Interviewer: The starting design is a 73-residue minibinder: SRMSRFIELMREKLEEQGLEHVLEEVLRNEDPRTGGELIQATMMLMVRKGMSVDAIDTFLNVARRVMNIMDAQ

Its target is small ribosomal subunit protein bS16 from Bdellovibrionales: MVVIRLARFGKKHLSLYRVTVADQKYAATGRYLEIVGHFNQIPKGKDVGLTLKMDRVNHWIKLGAKPTERVMGLIRKYEKTEQKT

Here is the predicted structure of the unmutated complex.
């Protein structure tokens, strides 16, 4: 099954993630089909550091890819930010 | 120092990718005390500048390679 999931970057006190499209049988930090975004969860402040290729995300979902709950939350957040003027 | 070595390697490898200017701007305008702080600050700058997902991913790949080099020493 193809999933859209977060893959943690690094192992120290970094709060950085890649948003990946991958076959679920591979480890989260292993093989992937496409990188569709990045997420930096900053412990303090208001700056979230989220970027997504929404055209690619929507493409994979249309083909049956399943976003995780965390990715769904990020997608909703990103779309809200883009609709704001 | 270890931080100076990290910055030197980052500068070299980012220059190969045409991305050294974002690193230099962070170093001029902020005071990152650790490699992690430098990586996070640089990614945030790239997001603020509206740089592409692919450019940010290239930066993170460089950062991973440099961290691996530093950990092997």
């Amino acid at each position: 099954m193809v999933v859209i999931r977060l893959a943690r970057f690094g192992k120290k006190h970094l709060s950085l993630y890649r948003v990946t499209v991958a076959d679920q049988k591979y480890a989260a930090t292993g093989r992937y089909l496409e990188i569709v975004g990045h997420f930096n969860q900053i412990p303090k402040g208001k700056d979230v550091g989220l970027t997504l290729k929404m055209d690619r995300v929507n493409h994979w979902i249309k083909l049956g890819a399943k976003p995780t709950e965390r990715v769904m939350g990020l997608i909703r957040k990103y779309e809200k930010t883009e609709q704001k003027t | 120092s270890r931080m100076s070595r990290f910055i030197e390697l980052m500068r070299e490898k980012l220059e190969e990718q045409g991305l050294e200017h974002v690193l230099e701007e962070v170093l001029r305008n902020e005071d990152p005390r650790t490699g992690g702080e430098l990586i996070q600050a640089t990614m945030m700058l790239m997001v603020r500048k509206g740089m592409s997902v692919d450019a940010i991913d290239t930066f993170l790949n460089v950062a991973r390679r440099v961290m691996n080099i530093m950990d092997a020493q």

How does the binder sit?

Designer: Its helices 3 and 4 lie against the target's strands and neighbouring loops, with several side chains gathered around target H38. Every structure and binding effect here is computed rather than measured.

Interviewer: Binder M44 touches target N40, D47 and G49, and binder I56 rests on target H38. What do M44L and I56Y do together?

Designer: They are predicted to weaken binding greatly. No reliable bound arrangement emerges, and neither swap can be blamed alone.

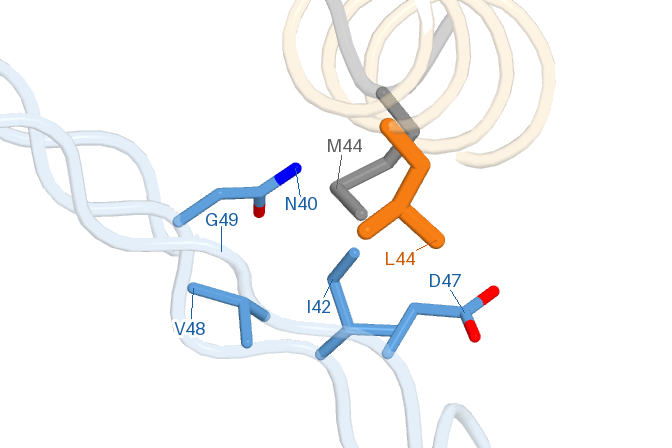
Binder M44L near target N40, D47 and G49, with the old side chain gray, the new one orange and target residues blue. Only one of the repeated predictions is pictured each time, with dashes for its possible hydrogen bonds; the text goes by what most predictions agree on, which may be fewer bonds.

Interviewer: Binder R64 lies against target F9, near target R18. How does R64M fare?

Designer: It comes out ahead in the prediction and is carried forward. Methionine touches target F9, G10 and L16, and removing a positive charge probably relieves repulsion from R18.

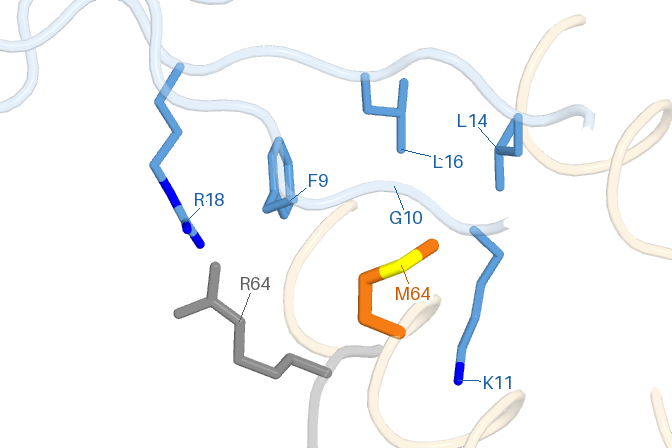
Binder R64M beside target F9, G10, L16 and R18.

Interviewer: Binder M67 now touches target K11. What about M67G?

Designer: Predicted binding is weaker. Glycine makes no lasting target contact, and its flexibility may also loosen helix 4.

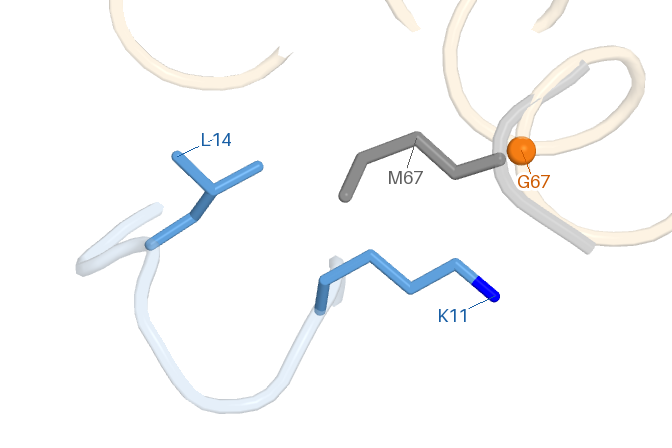
Binder M67G with target K11 and L14.

Interviewer: Binder L60 contacts target F9, L16 and H38, while binder N61 hydrogen-bonds to target R18. And L60I with N61Q?

Designer: That variant falls far behind in the prediction. Isoleucine loses target L16, and glutamine only grazes R18. Both swaps preserve the chemistry, so shape or length may matter at one or both positions.

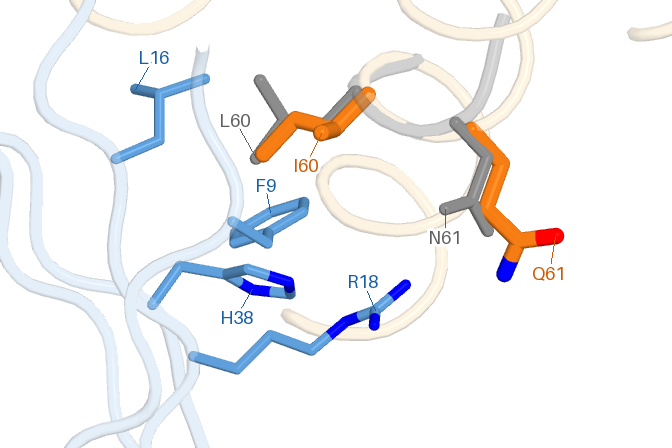
Binder L60I and N61Q among target F9, L16, R18 and H38.

Interviewer: What about I39Q with N68P? Binder I39 touches target L14, and binder N68 hydrogen-bonds to target K11.

Designer: The pair is expected to hurt badly, and the binder's placement becomes uncertain. Proline could disrupt helix 4, but its effect cannot be separated from the glutamine's.

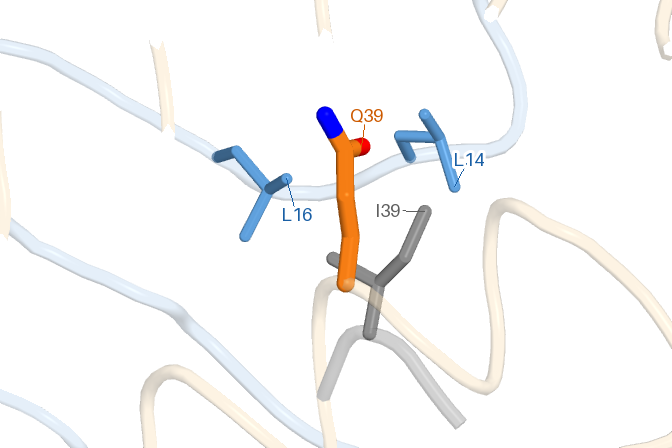
Binder I39Q near target L14 and L16.

Interviewer: Binder Q40 touches target L14 and hydrogen-bonds to target N40. Binder M64 meets target F9, G10 and L16. What happens with Q40R and M64Q?

Designer: Predicted binding is stronger, making this the best design so far. Arginine hydrogen-bonds to the backbone of target L14 and lies against target L16 and N40, while glutamine keeps only F9. The backbone bond may contribute, though neither swap is tested alone.

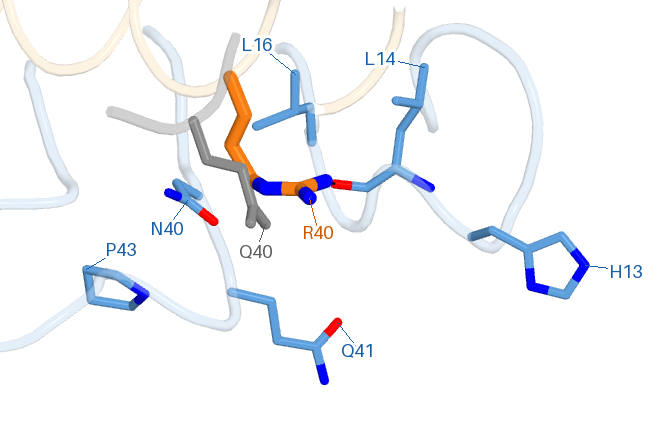
Binder Q40R beside target L14, L16 and N40.

Interviewer: Binder D57 forms a salt bridge with target R18, touches target I35 and hydrogen-bonds to target H38. What does D57T do?

Designer: Predicted binding is about the same, so aspartate stays. Threonine loses the salt bridge but still bonds to H38, and added backbone hydrogen bonds with that residue may compensate.

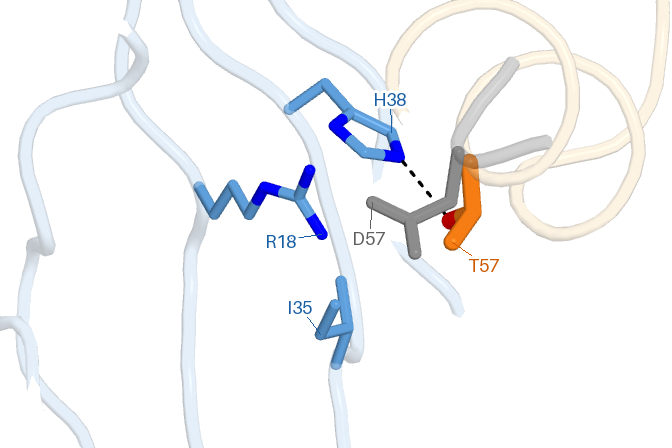
Binder D57T with target R18, I35 and H38.

Interviewer: Binder I39 now just brushes target F9 and L16. How about I39F?

Designer: It is predicted to weaken binding sharply. Phenylalanine reaches target F9, while binder M43 trades target L16 for N40. Those contacts do not explain so large a loss.

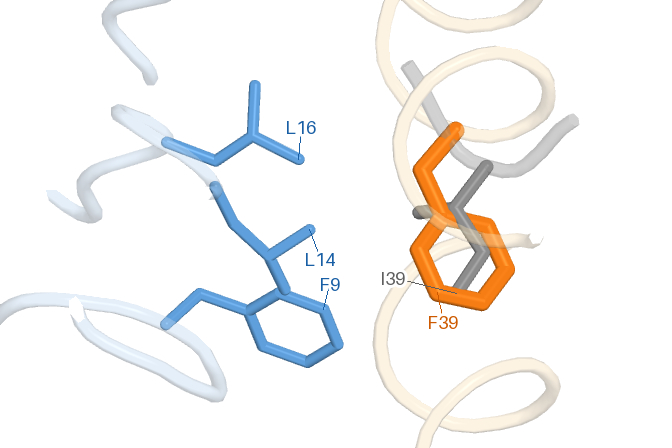
Binder I39F near target F9, L14 and L16.

Interviewer: Binder R40 bonds to the backbone of target L14, and binder V53 nestles against target G37, T51, L52 and K53. What of R40F with V53L?

Designer: Predicted binding is far weaker, with no dependable placement. Phenylalanine cannot make arginine's hydrogen bond and leucine may crowd its site, so either could be responsible.

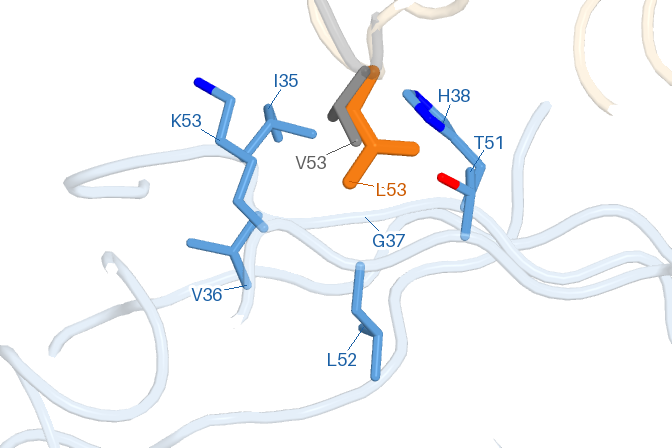
Binder V53L, overlaid on the earlier design's pose, with target G37, T51, L52 and K53.

Interviewer: And V53Y alone, at that same site?

Designer: It comes out far behind in the prediction. Tyrosine bonds to the backbone of target I35 and adds target V36 and H38, but binder I56 loses H38 and binder D57 loses its salt bridge. The large ring probably displaces its neighbours.

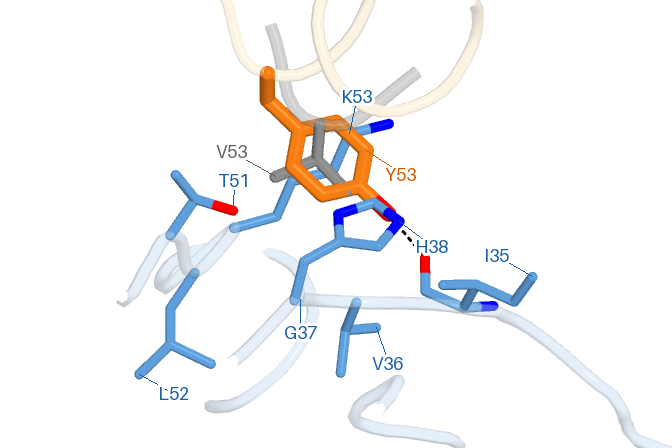
Binder V53Y among target I35, V36, G37 and H38.

Interviewer: Binder M44 spans target N40, D47, V48 and G49, and binder N61 bonds to target R18. What about M44L with N61E?

Designer: Together they are expected to hurt. Glutamate gains a salt bridge with R18, but leucine loses target V48 and G49. Shorter reach along that loop may outweigh the new charge pair, though the effects are entangled.

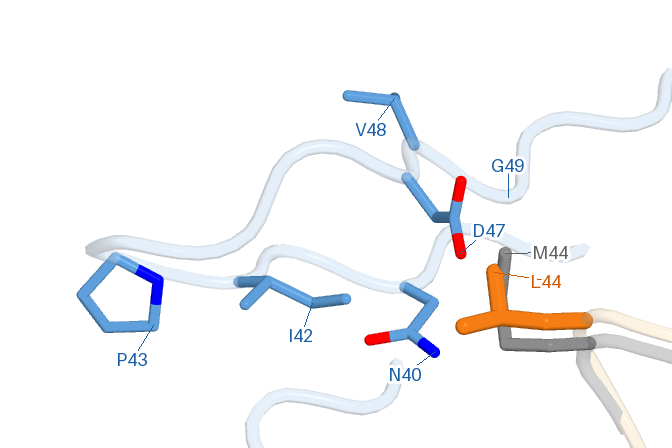
Binder M44L beside target N40, D47, V48 and G49.

Interviewer: Binder L60 sits against target F9 and H38. How does L60W do?

Designer: Predicted binding is much weaker, and the complex has no trustworthy arrangement. Tryptophan is probably too bulky for that space.

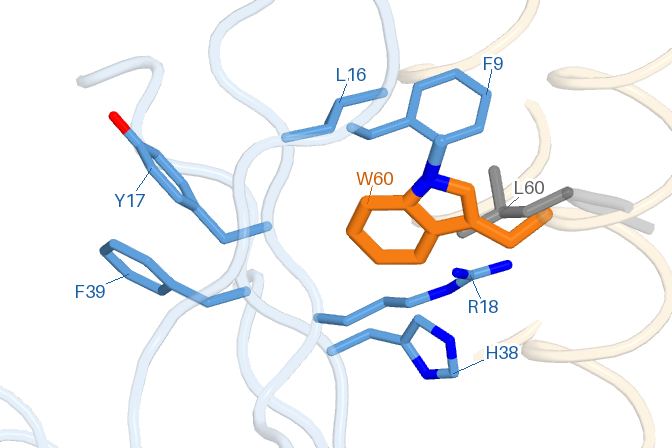
Binder L60W with target F9, L16, R18 and H38.

Interviewer: Binder D54 makes a salt bridge with target K53. What follows from D54Y?

Designer: The swap is predicted to weaken binding. Tyrosine finds no stable partner, and binder V53 shifts off target T51 and L52. The charge pair may help position this end of helix 4.

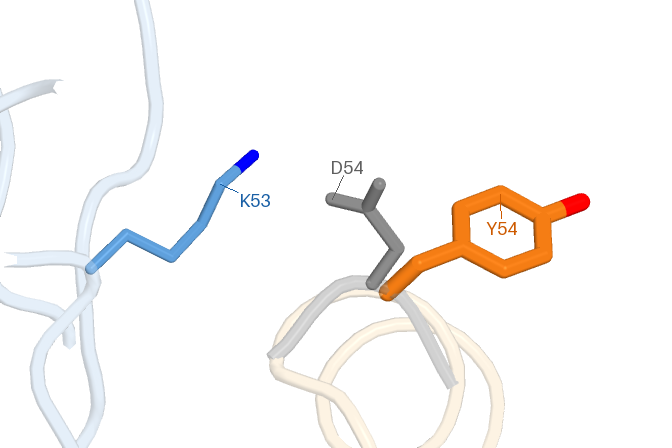
Binder D54Y near target K53.

Interviewer: What about I56T, where the binder's isoleucine leans on target H38?

Designer: It is expected to hurt greatly. Threonine hydrogen-bonds to H38, but binder helix 3 loses contacts with target L16 and N40. A polar bond seems a poor substitute for nonpolar packing here.

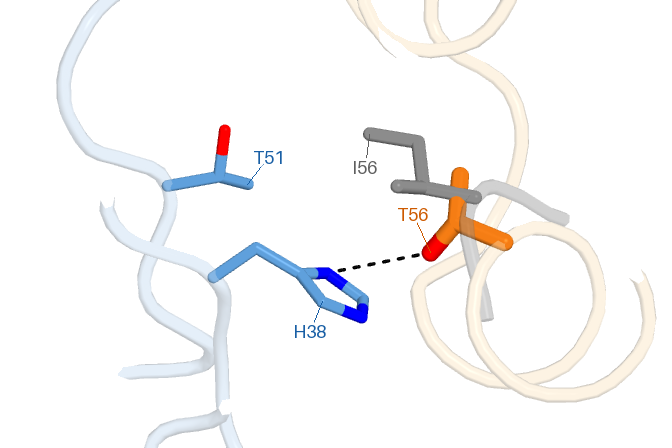
Binder I56T beside target H38 and T51.

Interviewer: And I56F, against the same histidine?

Designer: That variant also lands far behind in the prediction, without a reliable placement. Being nonpolar is apparently insufficient, and the ring may simply not fit.

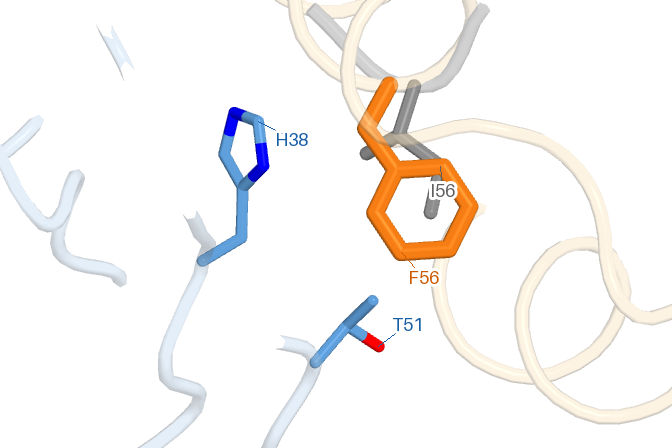
Binder I56F beside target H38 and T51.

Interviewer: Binder M43 touches target L16 and H38. What does M43F do?

Designer: It is predicted to strengthen binding and joins the best design so far. Phenylalanine keeps both contacts and adds target F39, N40 and G49. Its broad ring probably fills space that methionine leaves open.

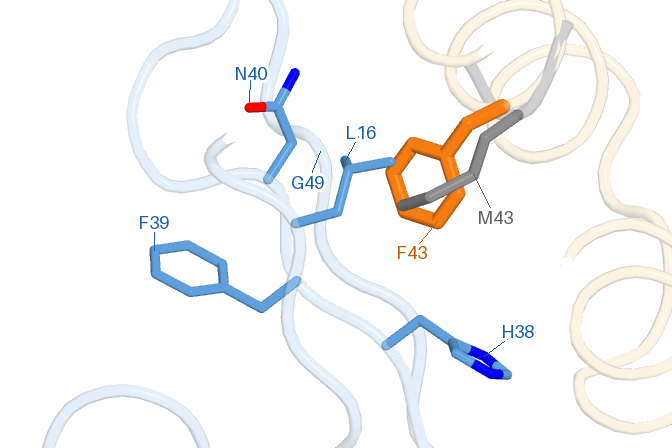
Binder M43F among target L16, H38, F39, N40 and G49.

Interviewer: Binder R40 now bonds to the backbone of target H13 and touches target L16. How does R40T compare?

Designer: The prediction is essentially unchanged, so arginine stays. Threonine only skims target L14, L16 and N40, suggesting that the backbone bond is dispensable in this design.

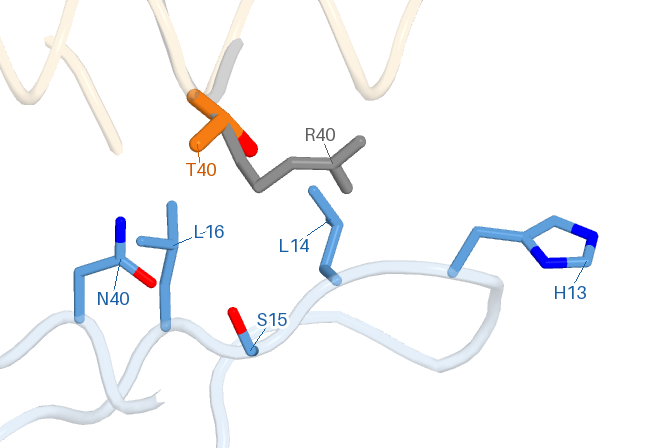
Binder R40T near target H13, L14, L16 and N40.

Interviewer: Which design is best overall?

Designer: The one carrying Q40R, M43F and R64Q, which has a confidently modelled interface and far stronger predicted binding than the start: SRMSRFIELMREKLEEQGLEHVLEEVLRNEDPRTGGELIRATFMLMVRKGMSVDAIDTFLNVAQRVMNIMDAQ

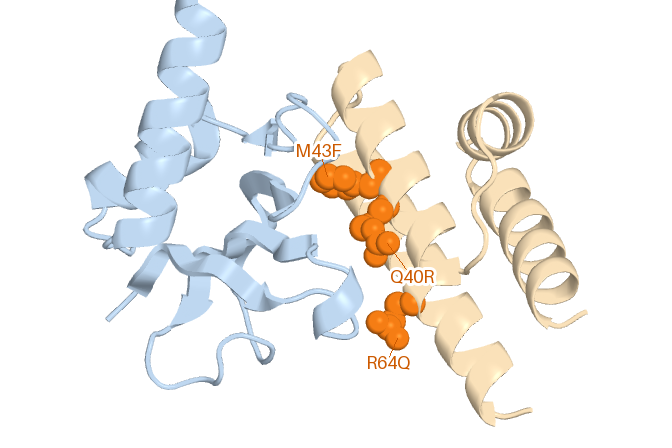
The whole final complex, with the target pale blue, the binder pale orange and side chains that differ from the start as orange spheres.

Interviewer: What does this target want from a binder?

Designer: The predictions favor closely fitted nonpolar packing around target H38, supplied by binder F43, I56 and L60, with a small V53 alongside. An aromatic ring suits binder position 43, whereas rings at 39, 53, 56 and 60 are expected to hurt badly, as is polar threonine at 56.

Around that core, they favor binder D54 opposite target K53, an uncharged residue at binder position 64 near target F9 and R18, and methionine over glycine at 67. Binder M44 and N61 are sensible to keep, although they change only in paired swaps. Binder positions 40 and 57 both tolerate threonine. Avoid adding a hydrogen bond or salt bridge at the expense of the surrounding packing, since variants making that trade come out behind in the predictions.